Interviewer: The target is a dinitrogenase iron-molybdenum cofactor biosynthesis domain-containing protein from Spirochaetota, possibly just one domain of it: MRIAVIAASEKRSERLTRCAQALSRQFSVEGHVSDFFTTTDSRFSTYDYLVVCSEPSGAGSAMGKKLGVQLSQGGNLVGKRSMAILVKSGLLPRKALANMMKILEKEGMVVTMAELVANEAESAAAAREAPLIRG

The starting design is a 74-residue minibinder: QYLRDRNRGRIEEIEAATGDPEDFELFLRLFGRMLWEVVEETADSDPDDDAARDAAMERLYAELLEKFRAEIAQ

Computed backbone of the complex, before any changes:
């Protein structure tokens, strides 16, 4: 299966990058083709499954504008199976995850798993549990 | 962690049991909506409080299955 792992947030953080890379490495260990992205790529729609990794834009639950913009430029994502991963930060991480899921829904994506992660180990665990269903 | 395993098993079970791809697409969209509802319903709870999330998931998945089965039985 071809998997795109996308690290997208208002501010780039090393923690977000490490968590997203841990997910991507775990998918590769399991025999998938896993490509890692930190910027917009028009080819997102060509992948079988999208893993979107983000974090809140500040201390609250807001996600910022960059995530939605990056996804909107990735081709037609309607029906694309996806996983939403929010790196825990700020005071309202579950509300931020809900906001993130709405951004994916606006692109027509089908969210099959949504998790909060604190570190690389939890990120790898989420990858192992992914319901990798072809779209 | 345990409930993450159960959710993957839930999707795989329905995929195996559902012959019509359009019915499985319906299930997945309902499943995504259910996940959002679980997150919203537990938004104010401690993010490490798995019990509240697990309870909401069990209840909402049962409701999802009733709706899904009714839709495809027509």
């Amino acid at each position: 299966m071809r998997i795109a792992v996308i690290a997208a947030s208002e501010k780039r953080s090393e923690r977000l990058t490490r968590c997203a890379q841990a997910l991507s490495r775990q998918f590769s260990v399991e025999g998938h083709v896993s490509d890692f992205f930190t910027t917009t790529d028009s080819r997102f729609s060509t992948y079988d499954y999208l893993v979107v990794c983000s974090e809140p834009s500040g201390a609250g639950s807001a996600m910022g504008k960059k995530l939605g913009v990056q996804l909107s430029q990735g081709g037609n994502l309607v029906g694309k199976r996806s996983m939403a991963i929010l790196v825990k930060s700020g005071l309202l991480p579950r509300k931020a995850l809900a906001n993130m899921m709405k951004i994916l829904e606006k692109e027509g994506m089908v969210v099959t798993m949504a998790e909060l992660v604190a570190n690389e180990a939890e990120s790898a665990a989420a990858a192992r549990e992914a319901p990798l269903i072809r779209g | 962690q345990y409930l993450r395993d159960r959710n993957r098993g839930r999707i795989e079970e329905i995929e195996a049991a559902t012959g019509d791809p359009e019915d499985f697409e319906l299930f997945l969209r309902l499943f995504g909506r259910m996940l959002w509802e679980v997150v919203e319903e537990t938004a104010d709870s401690d993010p490490d409080d798995d019990a509240a999330r697990d309870a909401a998931m069990e209840r909402l998945y049962a409701e999802l299955l009733e709706k899904f089965r009714a839709e495809i039985a027509q």

How does it sit?

Designer: Every structure and binding effect here is a prediction rather than a measurement. The binder's first helix lies by the target's Glu129, Pro131 and Ile133. Its second brings Leu35, Trp36 and Val39 against a largely nonpolar target patch that includes Ala98, Met101 and Met113. An acidic binder loop follows, meeting the target's Lys88, Arg94 and Lys95.

Interviewer: Take W36Y+E71L. Trp36 packs against target Ala98, Met101 and Lys102 and hydrogen-bonds to the Ala98 backbone, while Glu71 has no stable contact.

Designer: Predicted stability is essentially unchanged, so the start remains the current lead. Tyr36 covers the same three residues without the hydrogen bond, Leu71 stays off the target, and binder Leu35 picks up target Val111. A smaller ring apparently suffices here.

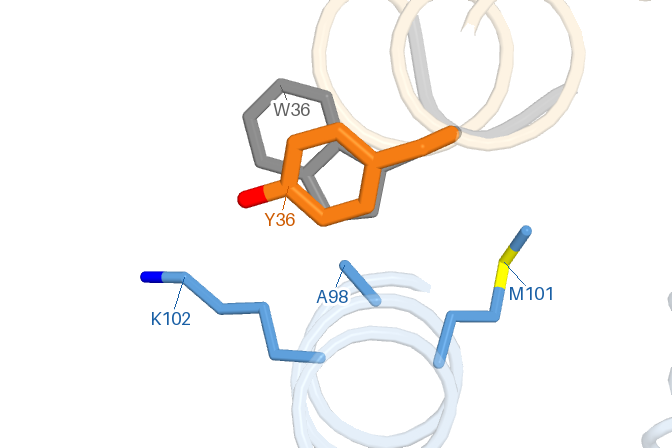
W36Y beside target Ala98, Met101 and Lys102, with the old side chain gray, the new one orange and target residues blue. Each close-up shows one of several predicted models, with close polar atoms joined by dashes; some don't hold up in repeat predictions, and the text doesn't count them.

Interviewer: What about E22A+W36Y? Glu22, in the second helix, makes no lasting target contact.

Designer: This design is far less likely to bind, by the model, and has no reliable pose. Since tyrosine is tolerated in the previous design, suspicion falls on E22A, though the pair cannot prove it.

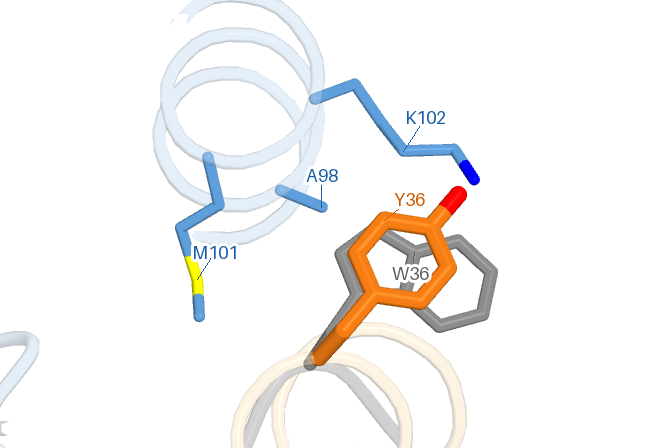
W36Y overlaid on the earlier pose, with target Ala98, Met101 and Lys102.

Interviewer: A43E changes a loop alanine that rests against target Lys95.

Designer: It is predicted to destabilize the complex severely, leaving no trustworthy arrangement. Glutamate beside lysine looks attractive, but the spot may need a small side chain, or the acidic loop may resist more negative charge.

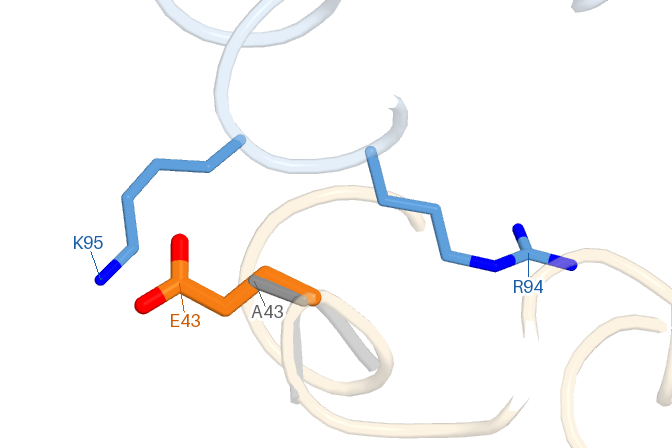
A43E near target Arg94 and Lys95.

Interviewer: And F31V, where the phenylalanine only grazes target Thr112?

Designer: That is expected to hurt badly, and the binder cannot be placed with confidence. So slight a contact hardly explains it. The ring may support the binder's own core, and valine is both smaller and less suited to a helix.

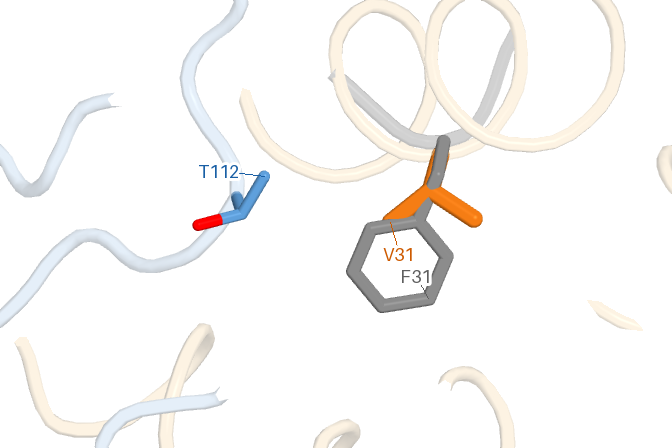
F31V overlaid on the earlier pose, with target Thr112.

Interviewer: Binder Arg33 forms a salt bridge with target Glu105. What does R33N do?

Designer: By the model, binding becomes much less likely, with no clear pose. Asparagine lacks arginine's charge and reach, and is a poor helix former, any of which could matter.

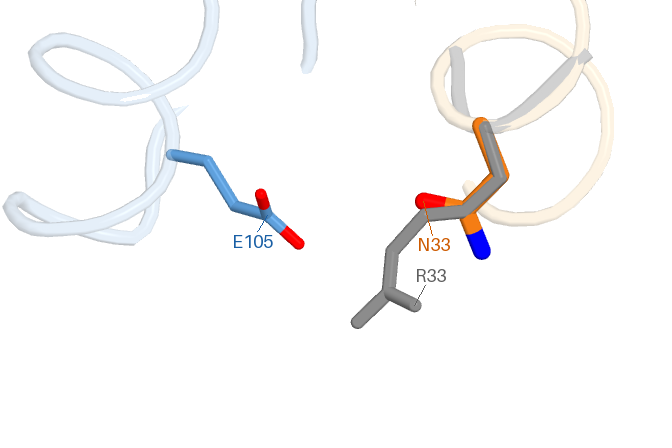
R33N overlaid on the earlier pose, with target Glu105.

Interviewer: How does R33Y fare in place of that same bridging arginine?

Designer: It too is predicted to destabilize the complex greatly, and the placement is uncertain. With both a small and a bulky neutral residue faring poorly, positive charge is plausibly useful here.

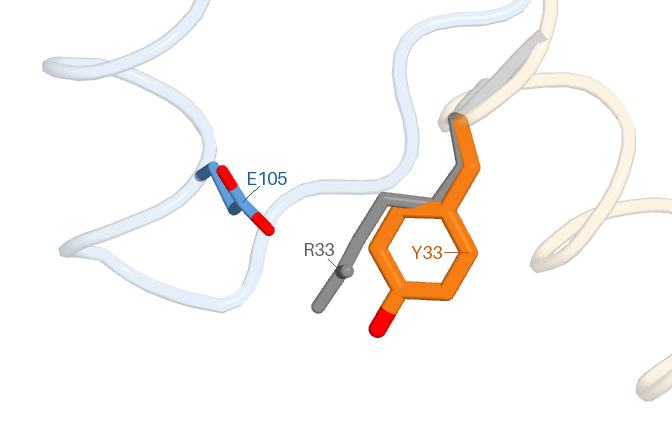
R33Y overlaid on the earlier pose, with target Glu105.

Interviewer: R4Q alters a first-helix arginine lying against target Met113, Glu115 and Glu129.

Designer: It is expected neither to help nor to hurt. Gln4 retains only Glu129, while binder Leu35 gains target Val111. The arginine's extra reach seems dispensable, and the current lead stands.

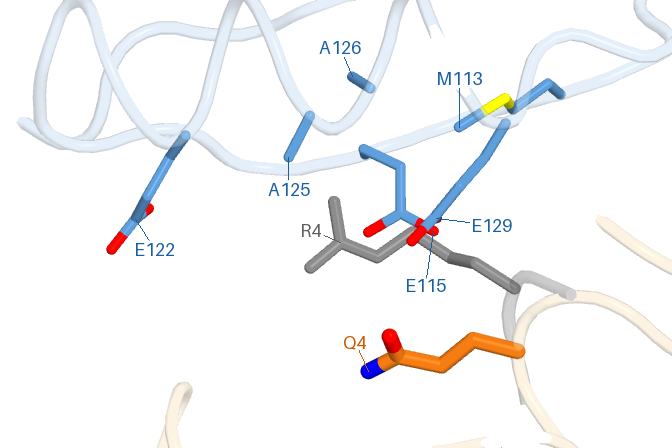
R4Q among target Met113, Glu115, Glu122, Ala125, Ala126 and Glu129.

Interviewer: In the loop, Asp44 makes a salt bridge with target Lys95. What about D44W?

Designer: The design is far less likely to bind, by the model, and no dependable pose emerges. Tryptophan cannot form that bridge, but aspartate may also help shape the loop itself.

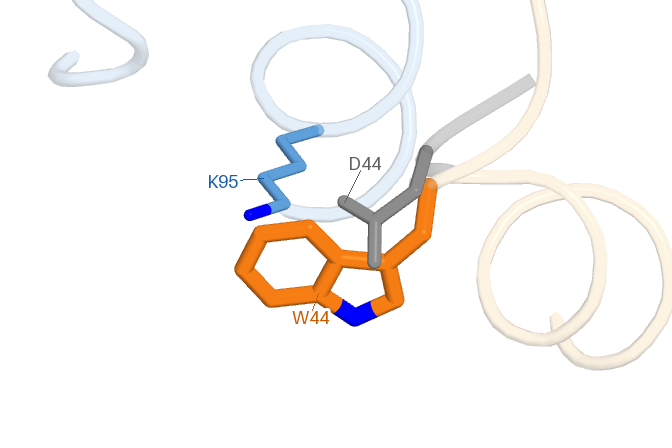
D44W overlaid on the earlier pose, with target Lys95.

Interviewer: D44G+L60A replaces that aspartate along with a third-helix leucine that has no steady hold on the target.

Designer: The pair is expected to hurt greatly, and the model cannot settle on a placement. Glycine might loosen the loop, but this design cannot separate the two mutations.

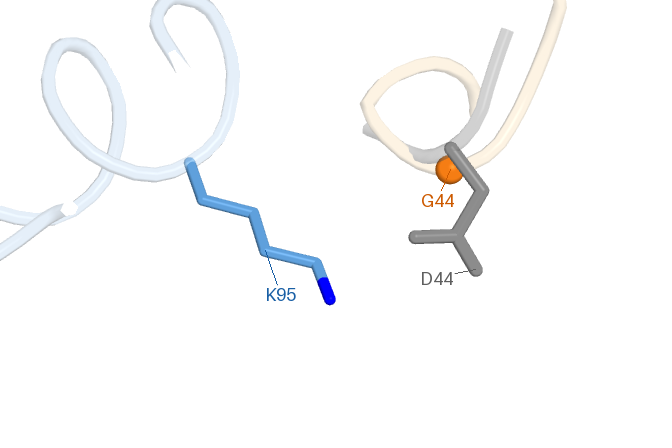
D44G overlaid on the earlier pose, with target Lys95.

Interviewer: W36Y+A52P combines the swap at the tryptophan over target Ala98, Met101 and Lys102 with one at a third-helix alanine lacking regular contact.

Designer: Together they are predicted to stabilize the complex, and this becomes the current lead. Tyr36 keeps those three neighbors, and Pro52 stays off the target. Binder Asp50 gains a salt bridge to target Arg94, while binder Thr42 loses its backbone hydrogen bond to that arginine. Proline near a helix's start could steady the adjoining loop, although neither mutation is tested alone.

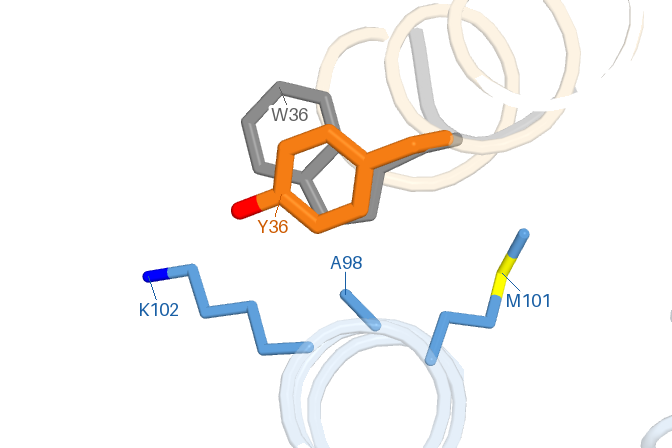
W36Y against target Ala98, Met101 and Lys102.

Interviewer: What does L60A do on this background, where Leu60 still has no stable contact?

Designer: It is expected to help, and is carried forward into the current lead. Ala60 also stays clear of the target, but binder Leu35 gains target Met101 and binder Ala43 gains target Arg94. Binder Asp50 comes near target Glu115, a like charge. The benefit looks indirect, perhaps from the helices settling differently.

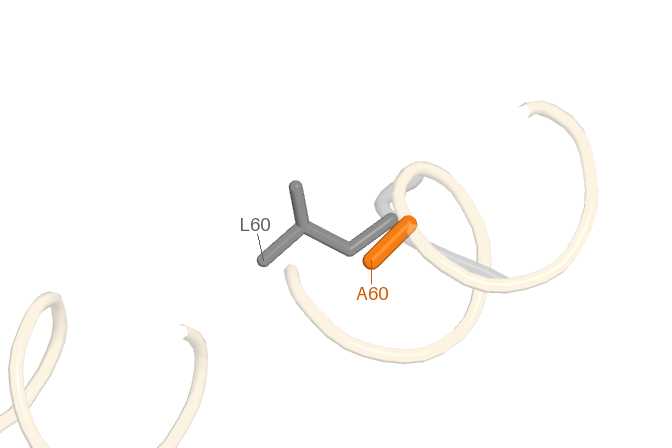
L60A, with no target residue close enough to draw.

Interviewer: Consider E22A+D44G. In the current lead, neither residue touches the target consistently.

Designer: Binding is much less likely, by the model, and the pose is unreliable. Target contacts offer no explanation, and either mutation could be responsible.

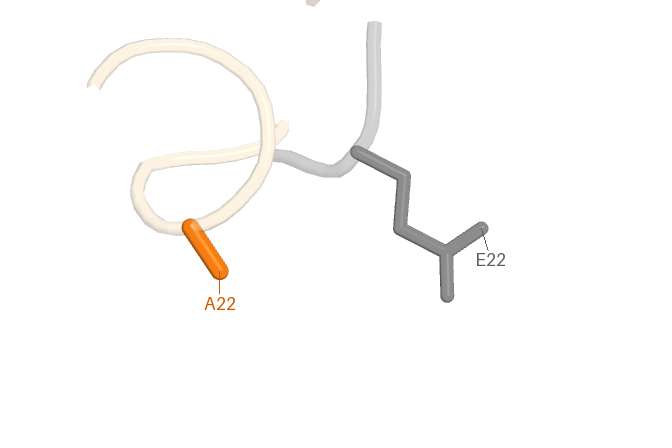
E22A overlaid on the earlier pose, with no target residue close enough to draw.

Interviewer: And Q1R+V39D? Gln1 just brushes target Glu129, while Val39 nestles against target Leu97, Ala98 and Met101.

Designer: Severe destabilization is predicted, with no convincing pose. Burying aspartate's charge against nonpolar side chains is the likelier cause, though Q1R cannot be excluded.

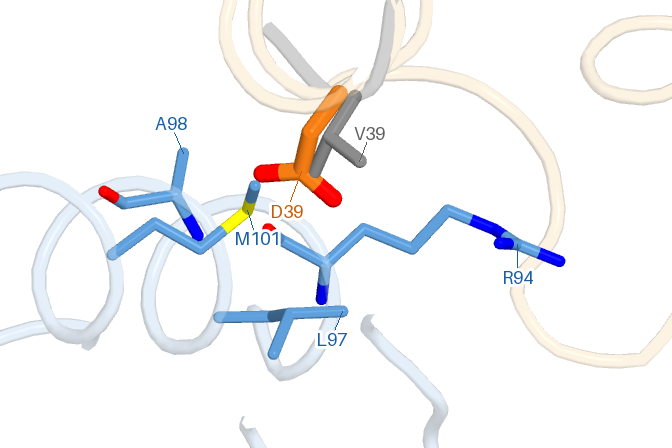
V39D overlaid on the earlier pose, with target Arg94, Leu97, Ala98 and Met101.

Interviewer: What about D44G alone, given that Asp44 now has no persistent target partner?

Designer: It is expected to hurt badly, again leaving the placement uncertain. A lost salt bridge cannot explain this case. A role for aspartate in organizing the loop would fit both the glycine and tryptophan results.

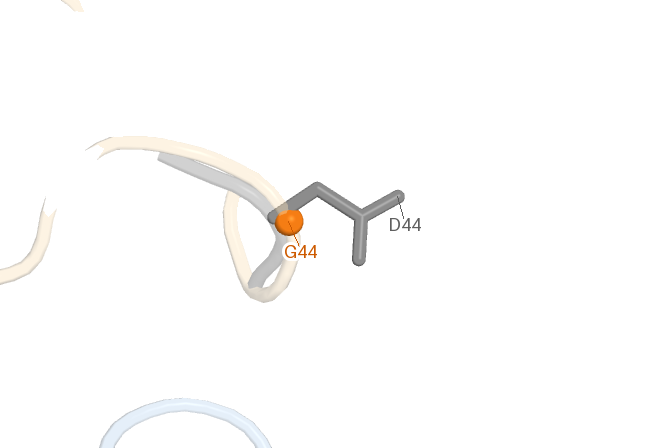
D44G overlaid on the earlier pose, with no target residue close enough to draw.

Interviewer: And E22A alone, at the glutamate without a lasting contact?

Designer: The design is far less likely to bind, by the model, and lacks a credible pose. This mutation could therefore account for the poor showing of both pairs containing it. The contacts do not say why, though Glu22 may support the binder's fold.

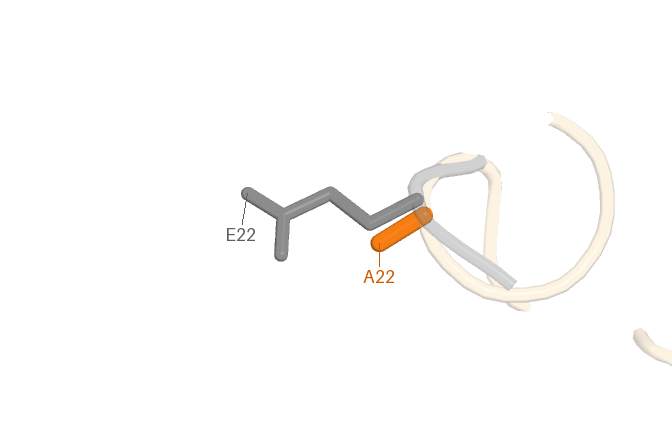
E22A overlaid on the earlier pose, with no target residue close enough to draw.

Interviewer: Y36I replaces the ring lying on target Ala98, Met101 and Lys102.

Designer: Predicted stability is about level, so the current lead keeps tyrosine. Ile36 touches target Met101, Lys102 and Glu105. Binder Arg33 regains its salt bridge to Glu105 and binder Glu40 forms one with Lys102, while binder Pro47 loses a backbone hydrogen bond to target Lys88. Nonpolar bulk seems to matter more than a ring.

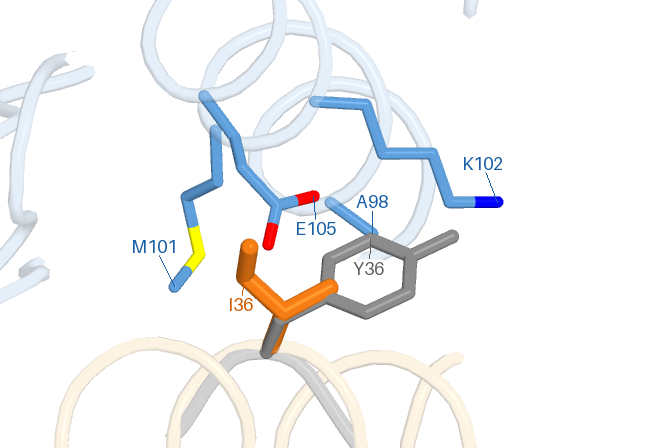
Y36I beside target Ala98, Met101, Lys102 and Glu105.

Interviewer: What about E15H+L35Q? Glu15 scarcely reaches target Ile133, and Leu35 sits among target Met101, Val111, Met113 and Ala114.

Designer: The pair is predicted to destabilize the complex greatly, and the binder adopts a different pose. His15 lies against target Ile133 and hydrogen-bonds to the Arg134 backbone. Gln35 moves to target Glu105 and hydrogen-bonds to the Met109 backbone. A polar amide probably suits leucine's hydrophobic pocket poorly, but the mutations are not separated.

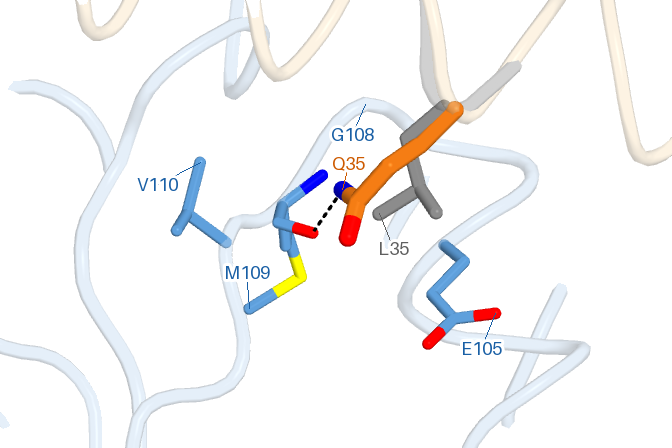
L35Q with the old binder overlaid on the new pose, near target Glu105, Gly108, Met109 and Val110.

Interviewer: Which design comes out best overall?

Designer: The one carrying W36Y+A52P+L60A, which the model places confidently and finds far more likely to bind than the start: QYLRDRNRGRIEEIEAATGDPEDFELFLRLFGRMLYEVVEETADSDPDDDAPRDAAMERAYAELLEKFRAEIAQ

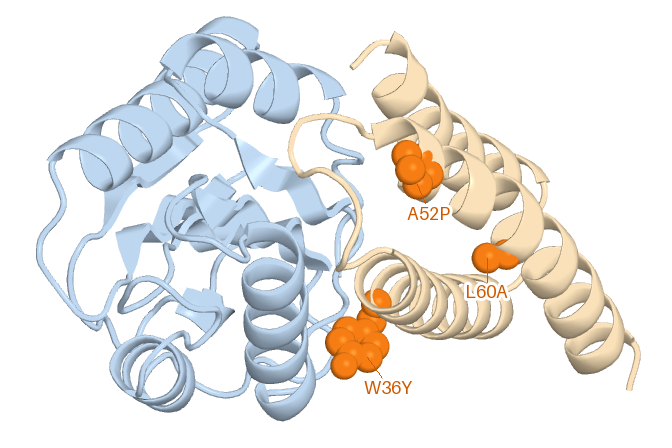
The final complex, with the target pale blue, the binder pale orange and side chains that differ from the start as orange spheres.

Interviewer: So what does this target want from a binder?

Designer: The predictions favor a nonpolar center, with binder Leu35 and Val39 covering the target patch formed by Leu97, Ala98, Met101, Val111, Met113 and Ala114. Position 36 accepts tryptophan, tyrosine or isoleucine. On one flank, binder Ile11 and Phe24 cover target Ile133, Arg8 hydrogen-bonds to the target's Arg128 backbone, and Glu25 pairs with target Arg81, though none of these is varied.

On the other flank, the binder's loop surrounds target Arg94 with hydrogen bonds, supported by salt bridges from binder Asp50 to Arg94, Asp48 to target Lys88, and Arg53 to target Glu115. The predictions favor a small residue at 43 and aspartate at 44, with proline at 52 and alanine at 60 behind the interface.

They argue against polar or charged residues at 35 and 39, although that evidence comes from paired mutations. They also favor keeping Glu22, Phe31, Arg33 and Asp44. None has a steady target contact in the final design, yet every tested replacement is expected to hurt badly.